# Designing a nanobody against an RNA polymerase alpha C-terminal domain-containing protein

A surface rich in glutamate poses an awkward problem: carboxylates are comfortable in water, and a binder that covers them must replace the hydrogen bonds they lose. The site here mixed glutamates with a histidine and a little nonpolar surface, mostly on helices. It belonged to a DNA-directed RNA polymerase subunit alpha C-terminal domain-containing protein from Eubacteriales, and the binder was a 113-residue nanobody (VHH).

Target sequence (possibly one domain of the protein): MTGKEQINTLLCRKAFQKDMLERIGIDLDEEKHNVLVEVIESAFHRTDERNAEIIQKRYINFYTLERLADEYGVTKERIRQVVRDFGGVMEDEYFSVRCRRNPTETNPLLNTSVLKAGFSFRTSTALKSNDIDTIGILKQYSEKELLNCTGIGIACVQEIKMRFHKLGISLKQEL

Starting nanobody: QVQLQESGGGLVQPGGSLRLSCAASGTTYILLMMGWYRQAPGKERELVASITSSGYARYAESVEGRFTISRDNVKNTLYLQMNSLKPEDTAMYYCRDWFGLSWGQGTQVTVSS

Computed backbone of the complex, before any changes:
């Protein structure tokens, strides 16, 4: 069974659909298959090796939460947290893949809230505190202009630059 | 059934370089995420580096900056360029097709003066 065939099998699992796709709002009938494959591959790649194995066993091998807890020497609640965290990674990757496939500046990316753009809590909070509510507004700032904002330091700006790079966009250039 | 064959291991002095290759056969399409793992005597197998079908790479902290993972999707071949080798890099190195749950037989890397 190929990796693509395993991902296809995963997409057919009702538990995975419920825990991941419905939660994110992904419609299997409307979304392109190659988008879903890319999102899932990227989400597994970004996930710690041990936790990625847990997700694979949970949804491809039909392991119960009890069996996973016993096998990995942790509580069922810890396994639930691994599942929830993977759902968060899936949501972030879905957003990123959709943005890369719509590279024009007239697309919905620019209207996306900074709270949903994959920034840390500290960075998103600092951006909101400075009335920088969307990616479109944030894109209008240069690095120097952001450093002048209250609560936005070098670490936040580096996080923003790394995230923008992943999205295929850049901050305003310095004059 | 996908089959993986590693090559390029050997004996090298500290500070030296090696390039590992992993040829995949038994398939006509591009594999998804692949990785290099290593196992030293008496230790557990550990991830060294992994790479997606689109080219996104991750590295273990102990090898970042010294090793480079790459792939050729036309040849279905995975590579590991290992520079600035240290004695602690001595291990059997394995190629893995992550989703396919396939492992190669391994290639020995020995770093010794």
């Amino acid at each position: 069974m190929t990796g693509k065939e395993q991902i296809n099998t995963l997409l057919c699992r009702k538990a995975f659909q419920k825990d991941m796709l419905e939660r994110i709002g992904i419609d299997l009938d409307e979304e392109k298959h190659n988008v879903l494959v890319e999102v899932i591959e990227s989400a597994f790649h970004r996930t710690d090796e041990r936790n990625a194995e847990i997700i694979q066993k949970r949804y491809i091998n039909f392991y119960t939460l009890e069996r996973l807890a016993d096998e990995y020497g942790v509580t069922k609640e810890r396994i639930r947290q691994v599942v929830r965290d993977f759902g968060g990674v899936m949501e972030d990757e879905y957003f990123s893949v959709r943005c890369r496939r719509n590279p024009t500046e007239t697309n919905p990316l620019l209207n996306t809230s900074v709270l949903k753009a994959g920034f840390s809590f500290r960075t998103s909070t600092a951006l909101k505190s400075n009335d920088i509510d969307t990616i479109g507004i944030l894109k209008q700032y240069s690095e120097k202009e952001l450093l002048n904002c209250t609560g936005i330091g070098i670490a936040c700006v580096q996080e923003i630059k790394m995230r923008f790079h992943k999205l295929g966009i850049s901050l305003k250039q310095e004059l | 059934q996908v089959q993986l064959q590693e090559s390029g291991g050997g004996l090298v002095q500290p500070g030296g370089s090696l390039r590992l290759s992993c040829a995949a056969s038994g398939t006509t399409y591009i594999l998804l995420m692949m990785g290099w793992y290593r196992q030293a005597p008496g230790k557990e197998r550990e991830l060294v580096a992994s790479i997606t079908s689109s080219g996104y790479a991750r590295y273990a902290e102990s090898v970042e900056g010294r090793f480079t993972i790459s792939r050729d999707n036309v040849k279905n071949t995975l590579y590991l360029q290992m520079n600035s080798l240290k004695p602690e890099d001595t291990a059997m190195y394995y190629c893995r097709d992550w989703f396919g749950l396939s492992w190669g037989q391994g290639t020995q890397v020995t770093v010794s003066s």

All structures and all shifts in binding came from computation, with nothing measured at the bench. Numbering is sequential along each chain, not by an antibody scheme. Every replacement was made in the nanobody, and each mutant was built from and compared with the incumbent, the best design up to that point.

## 1. M33L

M33, in CDR1, lay against target H45 and made a backbone hydrogen bond to target E41. Leucine here was predicted to be damaging. Both contacts survived, L33 also reached target F44, and binder W98 picked up target E53, so the contacts did not explain the setback. Perhaps a branched side chain fitted less comfortably than flexible methionine.

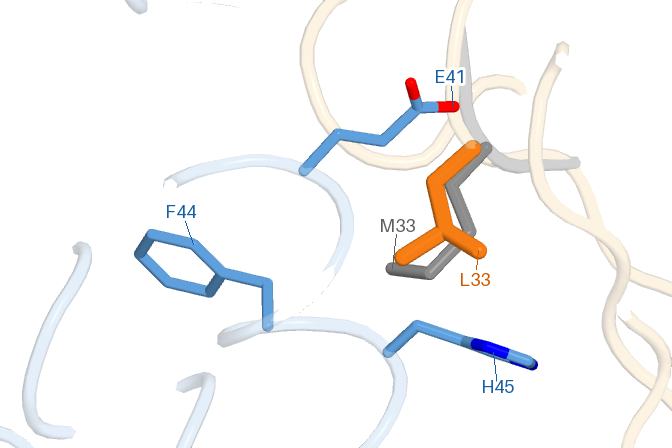
M33L beside target E41, F44 and H45, with the old side chain in gray, the new one in orange and target residues in blue. In every panel, a dashed line is a polar contact in that particular model; only those that persist from model to model count as bonds in the text.

## 2. S53R

In CDR2, S53 hydrogen-bonded to target E41 through both backbone and side chain. The replacement was predicted to be damaging. R53 kept only the backbone bond, while binder Y29 gained contact with target K4. Arginine complements glutamate in charge, but it was probably too long to reproduce the hydroxyl's close-range bond.

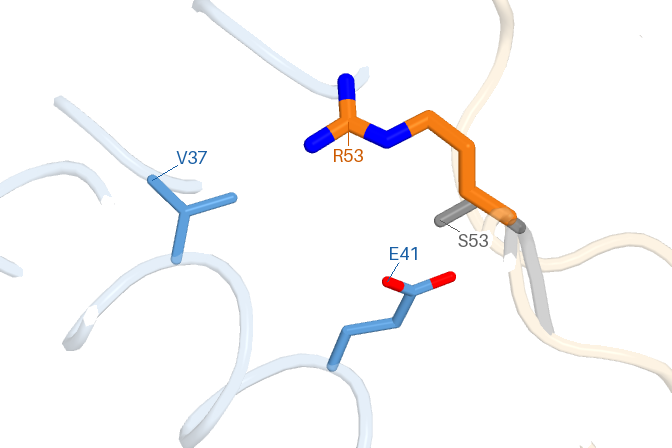
S53R with target V37 and E41.

## 3. I51V and T52K

Of these CDR2 neighbors, I51 only grazed target H45, whereas T52 rested against target E41 and H45. Together the replacements were predicted to be severely damaging, and no reliable binding arrangement emerged. A long lysine may have crowded the space that threonine filled, although the valine's share could not be separated out.

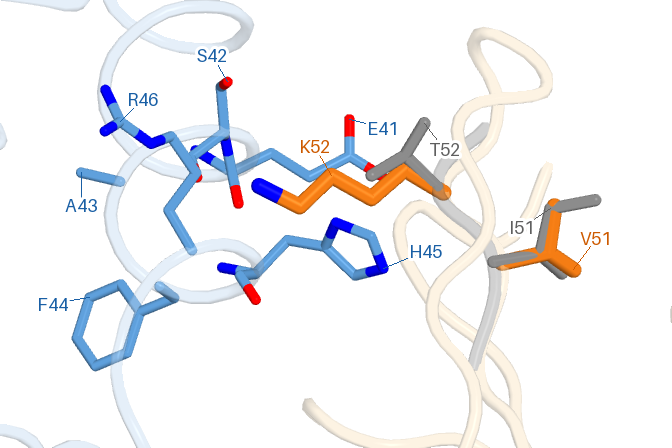
T52K and I51V overlaid on the incumbent's pose, near target E41, F44 and H45.

## 4. A57D

A57, also in CDR2, had only marginal contact with target H45. Aspartate was predicted to be tolerated, with essentially no change, and the incumbent stayed. D57 remained just as peripheral, which likely explained why an extra negative charge cost so little near an acidic site.

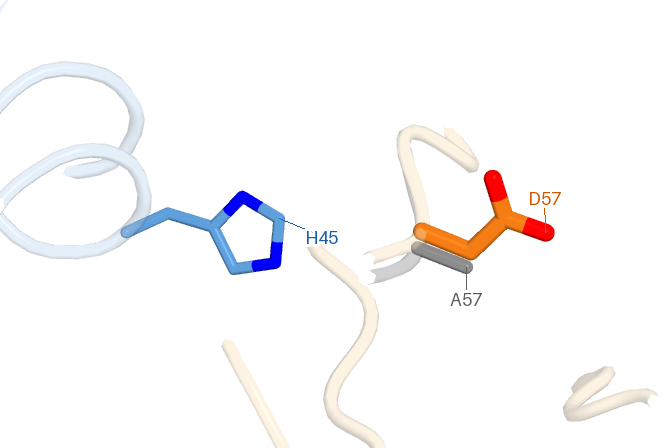
A57D and target H45.

## 5. F99N

The ring of F99, in CDR3, sat against target G3, I7, E41 and F44, and its backbone hydrogen-bonded to target Q6. Asparagine was predicted to be highly damaging. The mutant could not be placed on the target with confidence, presumably because a small polar amide could not cover the nonpolar patch formed by target I7 and F44.

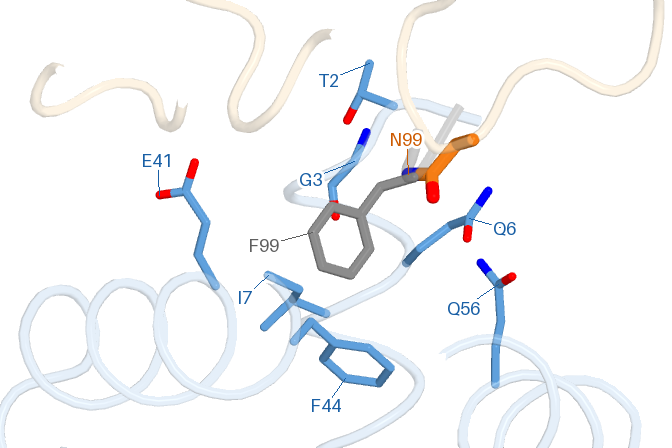
F99N superimposed on the incumbent's pose, with target G3, Q6, I7, E41 and F44.

## 6. L32N

L32, in CDR1, touched target G3, I7 and E41, sharing that surface with binder F99. This replacement was predicted to be very damaging and left the binding mode uncertain. Asparagine resembles leucine in shape but is polar, so the result suggested that the position needed hydrocarbon character.

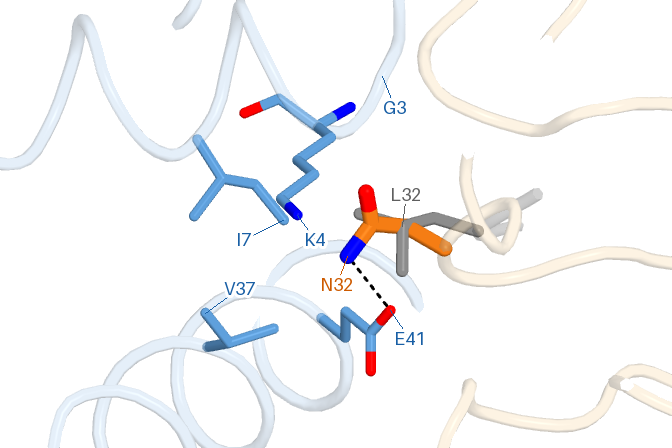
L32N among target G3, K4, I7 and E41.

## 7. G100T

G100, in CDR3, merely brushed target M1 and Q6. Threonine was predicted to be advantageous, and this mutant became the incumbent. T100 settled against target T2, while binder F99 gained a backbone hydrogen bond to target Q56 and gave up its contact with E41. Threonine probably supplied a little packing surface, and it may also have steadied the loop by restricting a backbone that glycine had left flexible.

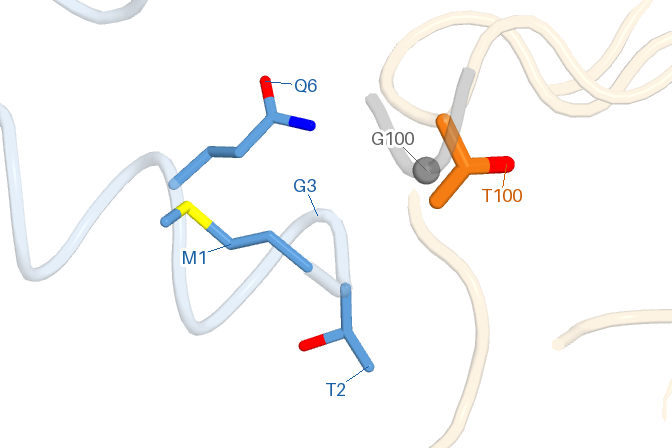
G100T next to target M1, T2, G3 and Q6.

## 8. M33L

In the incumbent carrying T100, M33 touched target F44 as well as H45 and retained its backbone bond to E41. The leucine mutant was predicted to be damaging in this background too. L33 kept the E41 and H45 contacts but lost F44. Since leucine had reached F44 in the first mutant and still fared worse, overall side-chain fit seemed a better explanation than that one contact.

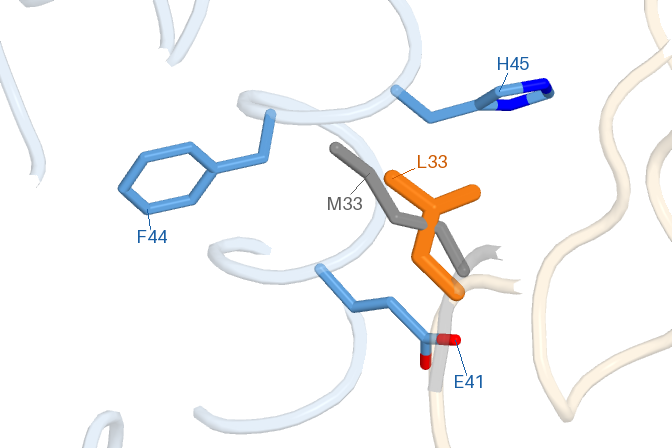
M33L with target E41, F44 and H45.

## 9. S54R and F99S

S54, in CDR2, skimmed target E38. F99 now contacted target G3, Q6, I7 and F44, with backbone bonds to Q6 and Q56. The pair was predicted to be severely damaging, yielding no dependable model of the complex. Loss of the aromatic ring was the likelier cause, given F99N, but a contribution from the arginine could not be excluded.

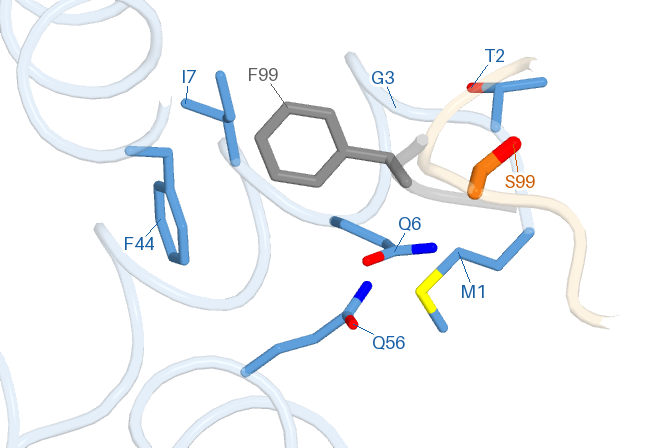
F99S laid over the incumbent's pose, with target G3, Q6, I7, F44 and Q56.

## 10. Y29V and L32K

Both replacements fell in CDR1, where Y29 lightly touched target T2 and L32 leaned on target G3, K4, I7 and E41. This mutant was predicted to be highly damaging, and its docking was unresolved. Lysine would have put a charge beside nonpolar target I7 and like-charged K4. That reading agreed with L32N, though Y29V was not tested alone.

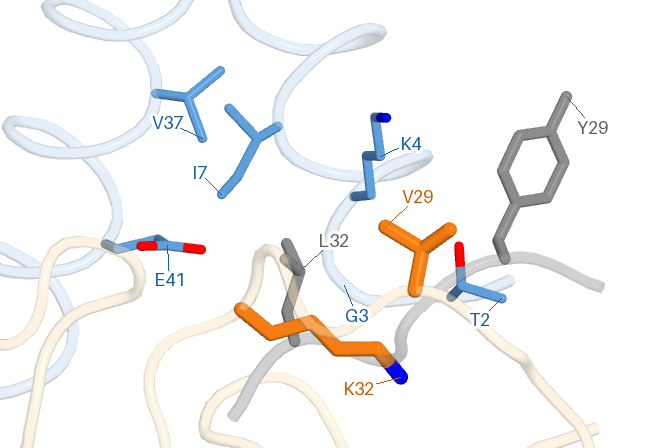
L32K and Y29V near target T2, G3, K4, I7 and E41.

## 11. S50F and Y56F

In CDR2, S50 made backbone and side-chain hydrogen bonds to target H45, while Y56 lay against target R100 and hydrogen-bonded to it. The two phenylalanines were predicted to be very damaging, with no trustworthy placement on the target. Each replacement removed a hydroxyl, and S50F also added considerable bulk next to the histidine. Either or both could have been responsible.

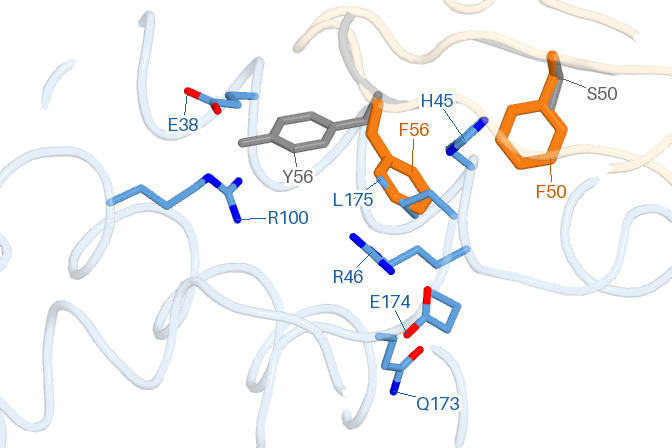
S50F and Y56F overlaid on the incumbent's pose, with target H45, R46 and R100.

## 12. T52K and W98N

T52 sat against target E41 and H45, and W98, in CDR3, spread across target F44, A52, E53 and Q56. Changing both was predicted to be severely damaging, and no convincing complex formed in the model. Asparagine would have lacked the indole's broad face, but T52K had already appeared in another poor mutant, so the blame could not be assigned.

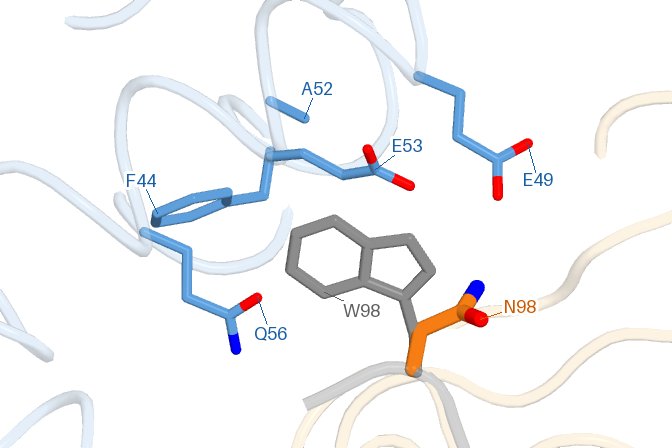
W98N superimposed on the incumbent's pose, with target F44, A52, E53 and Q56.

## 13. S53D

S53 still held target E41 through backbone and side-chain hydrogen bonds. Aspartate was predicted to be highly damaging, leaving the nanobody's position in doubt. It replaced a hydrogen-bond donor with a carboxylate that would likely repel the glutamate. The contrast with A57D suggested that the cost of a negative charge depended on exactly where it sat.

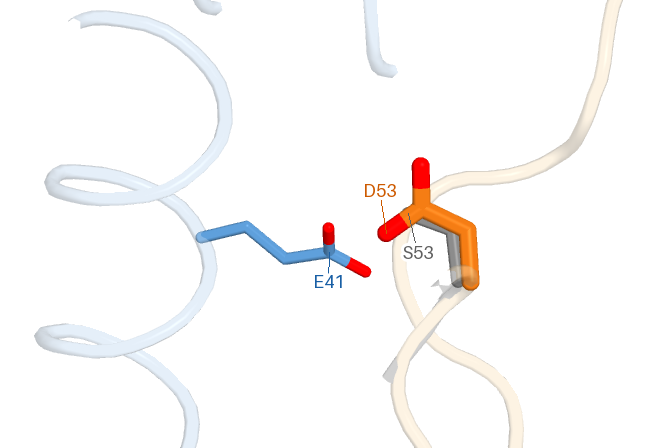
S53D laid over the incumbent's pose beside target E41.

## 14. Y29T and W98H

Y29 had only a glancing contact with target T2, whereas W98 covered target F44, A52, E53 and Q56. The combination was predicted to be very damaging and gave no credible binding geometry. Histidine is aromatic, but it may have been too small and polar to stand in for tryptophan. That remained tentative because position 29 changed too.

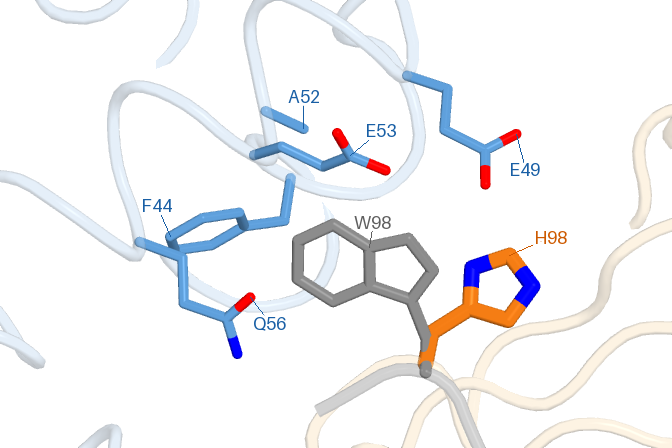
W98H overlaid on the incumbent's pose, with target F44, A52, E53 and Q56.

## 15. L101Q

L101, in CDR3, made slight contact with target Q56. Glutamine was predicted to be tolerated, performing about as well as the incumbent without displacing it. Q101 hydrogen-bonded to target Q56, and binder R96 gained a salt bridge to target E53. These additions brought no clear benefit, possibly because exposed polar interactions largely replace bonds already made to water.

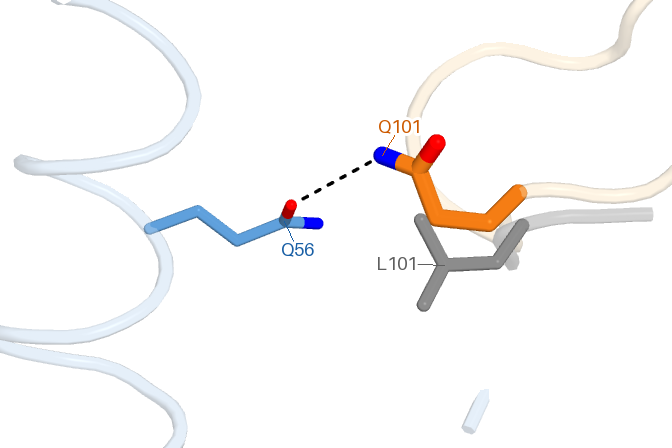
L101Q and target Q56.

## 16. R58K

R58, in CDR2, lay along target H45 and R46 and hydrogen-bonded to the backbone of both. The lysine mutant was predicted to be advantageous and took over as the incumbent. K58 kept the packing and hydrogen bond at H45 but let go of R46, while binder Y56 gained contact with H45. The slimmer cation may have eased crowding or repulsion near the target's arginine while preserving a positive charge.

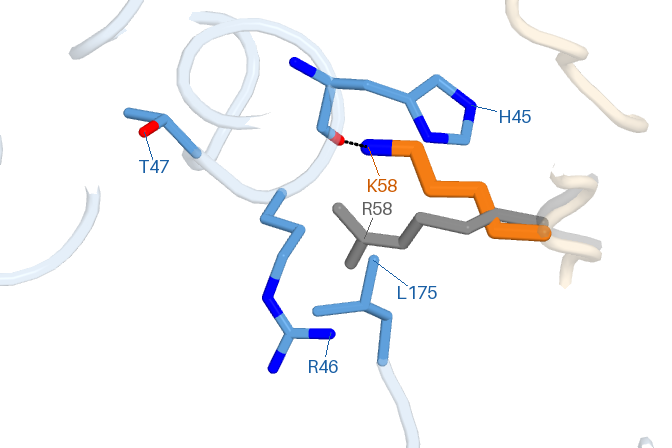
R58K with target H45, R46 and T47.

## 17. L31V and L101Q

L31, in CDR1, had no persistent contact with the target, and L101 only grazed target Q56. This pair was predicted to be advantageous, so both replacements were carried forward. V31 likewise stayed off the target, and Q101 hydrogen-bonded to Q56. Binder L32 lost contact with target K4, and binder Y56 with target H45.

The contacts did not readily explain the gain. L101Q alone had been neutral, which hinted that valine helped shape CDR1, but that comparison predated R58K and L31V was never isolated.

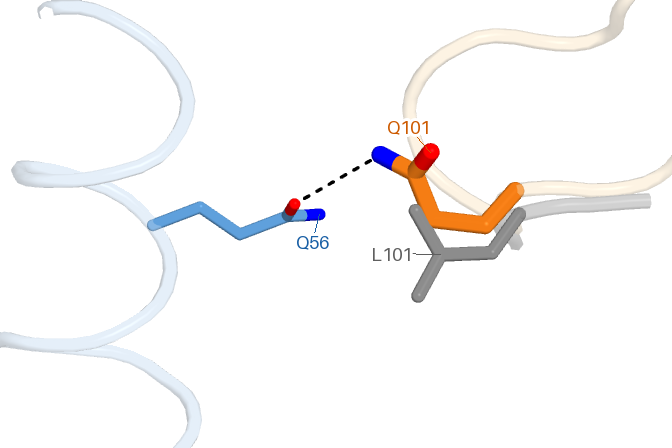
L101Q beside target Q56.

## 18. S53R

In the updated incumbent, S53 retained its backbone and side-chain bonds to target E41. Arginine was predicted to be severely damaging, more so than earlier, and this time no binding arrangement could be trusted. Why the penalty grew was unclear. With both arginine and aspartate faring poorly, the position appeared to need a short hydrogen-bond donor more than a charge of either sign.

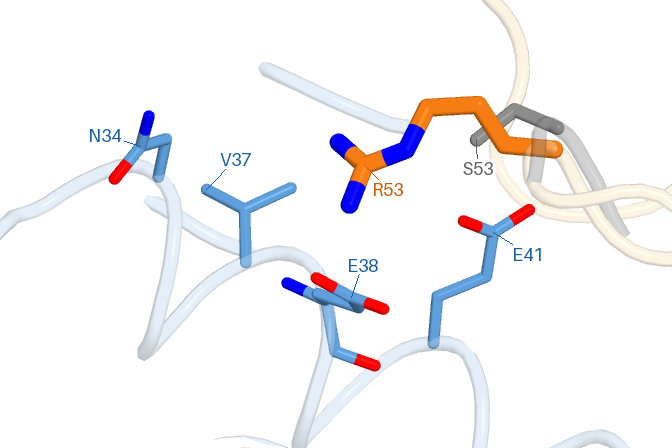
S53R superimposed on the incumbent's pose, with target V37, E38 and E41.

## What the target wanted from a binder

The best design overall was mutant 17, carrying L31V, R58K, G100T and L101Q. It was predicted to be far better than the starting nanobody, and its interface was modelled with confidence.

Final nanobody: QVQLQESGGGLVQPGGSLRLSCAASGTTYIVLMMGWYRQAPGKERELVASITSSGYAKYAESVEGRFTISRDNVKNTLYLQMNSLKPEDTAMYYCRDWFTQSWGQGTQVTVSS

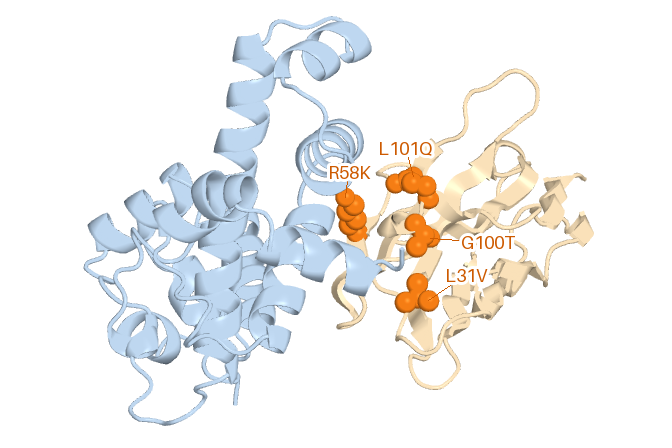
The final complex, with the target in pale blue, the binder in pale orange and side chains that differ from the start as orange spheres.

The predictions favored hydrophobic cover for the patch around target G3, I7 and F44, supplied by binder L32 and F99. Binder M33, against target F44 and H45, was preferred to leucine. Binder W98 spanned target F44, A52, E53 and Q56, and a large aromatic seemed desirable there, although it was only ever changed alongside another residue.

Around target E41 and H45, the favored side chains were small and bore hydroxyls. The evidence was strongest for binder S53, while that for S50 and T52 came from double mutants. Binder Y37 hydrogen-bonded to target E49, and binder R96 formed salt bridges with target E49 and E53, but neither was varied.

The predicted gains came around the edges: threonine at binder position 100 against target T2, lysine at 58 by the target H45 backbone, and V31 together with Q101. The models argued against polar replacements at binder positions 32 and 99, charges at 53 and, less certainly, added bulk at 50 or 52. Even on this acidic surface, they favored a positive charge only where the side chain also fitted.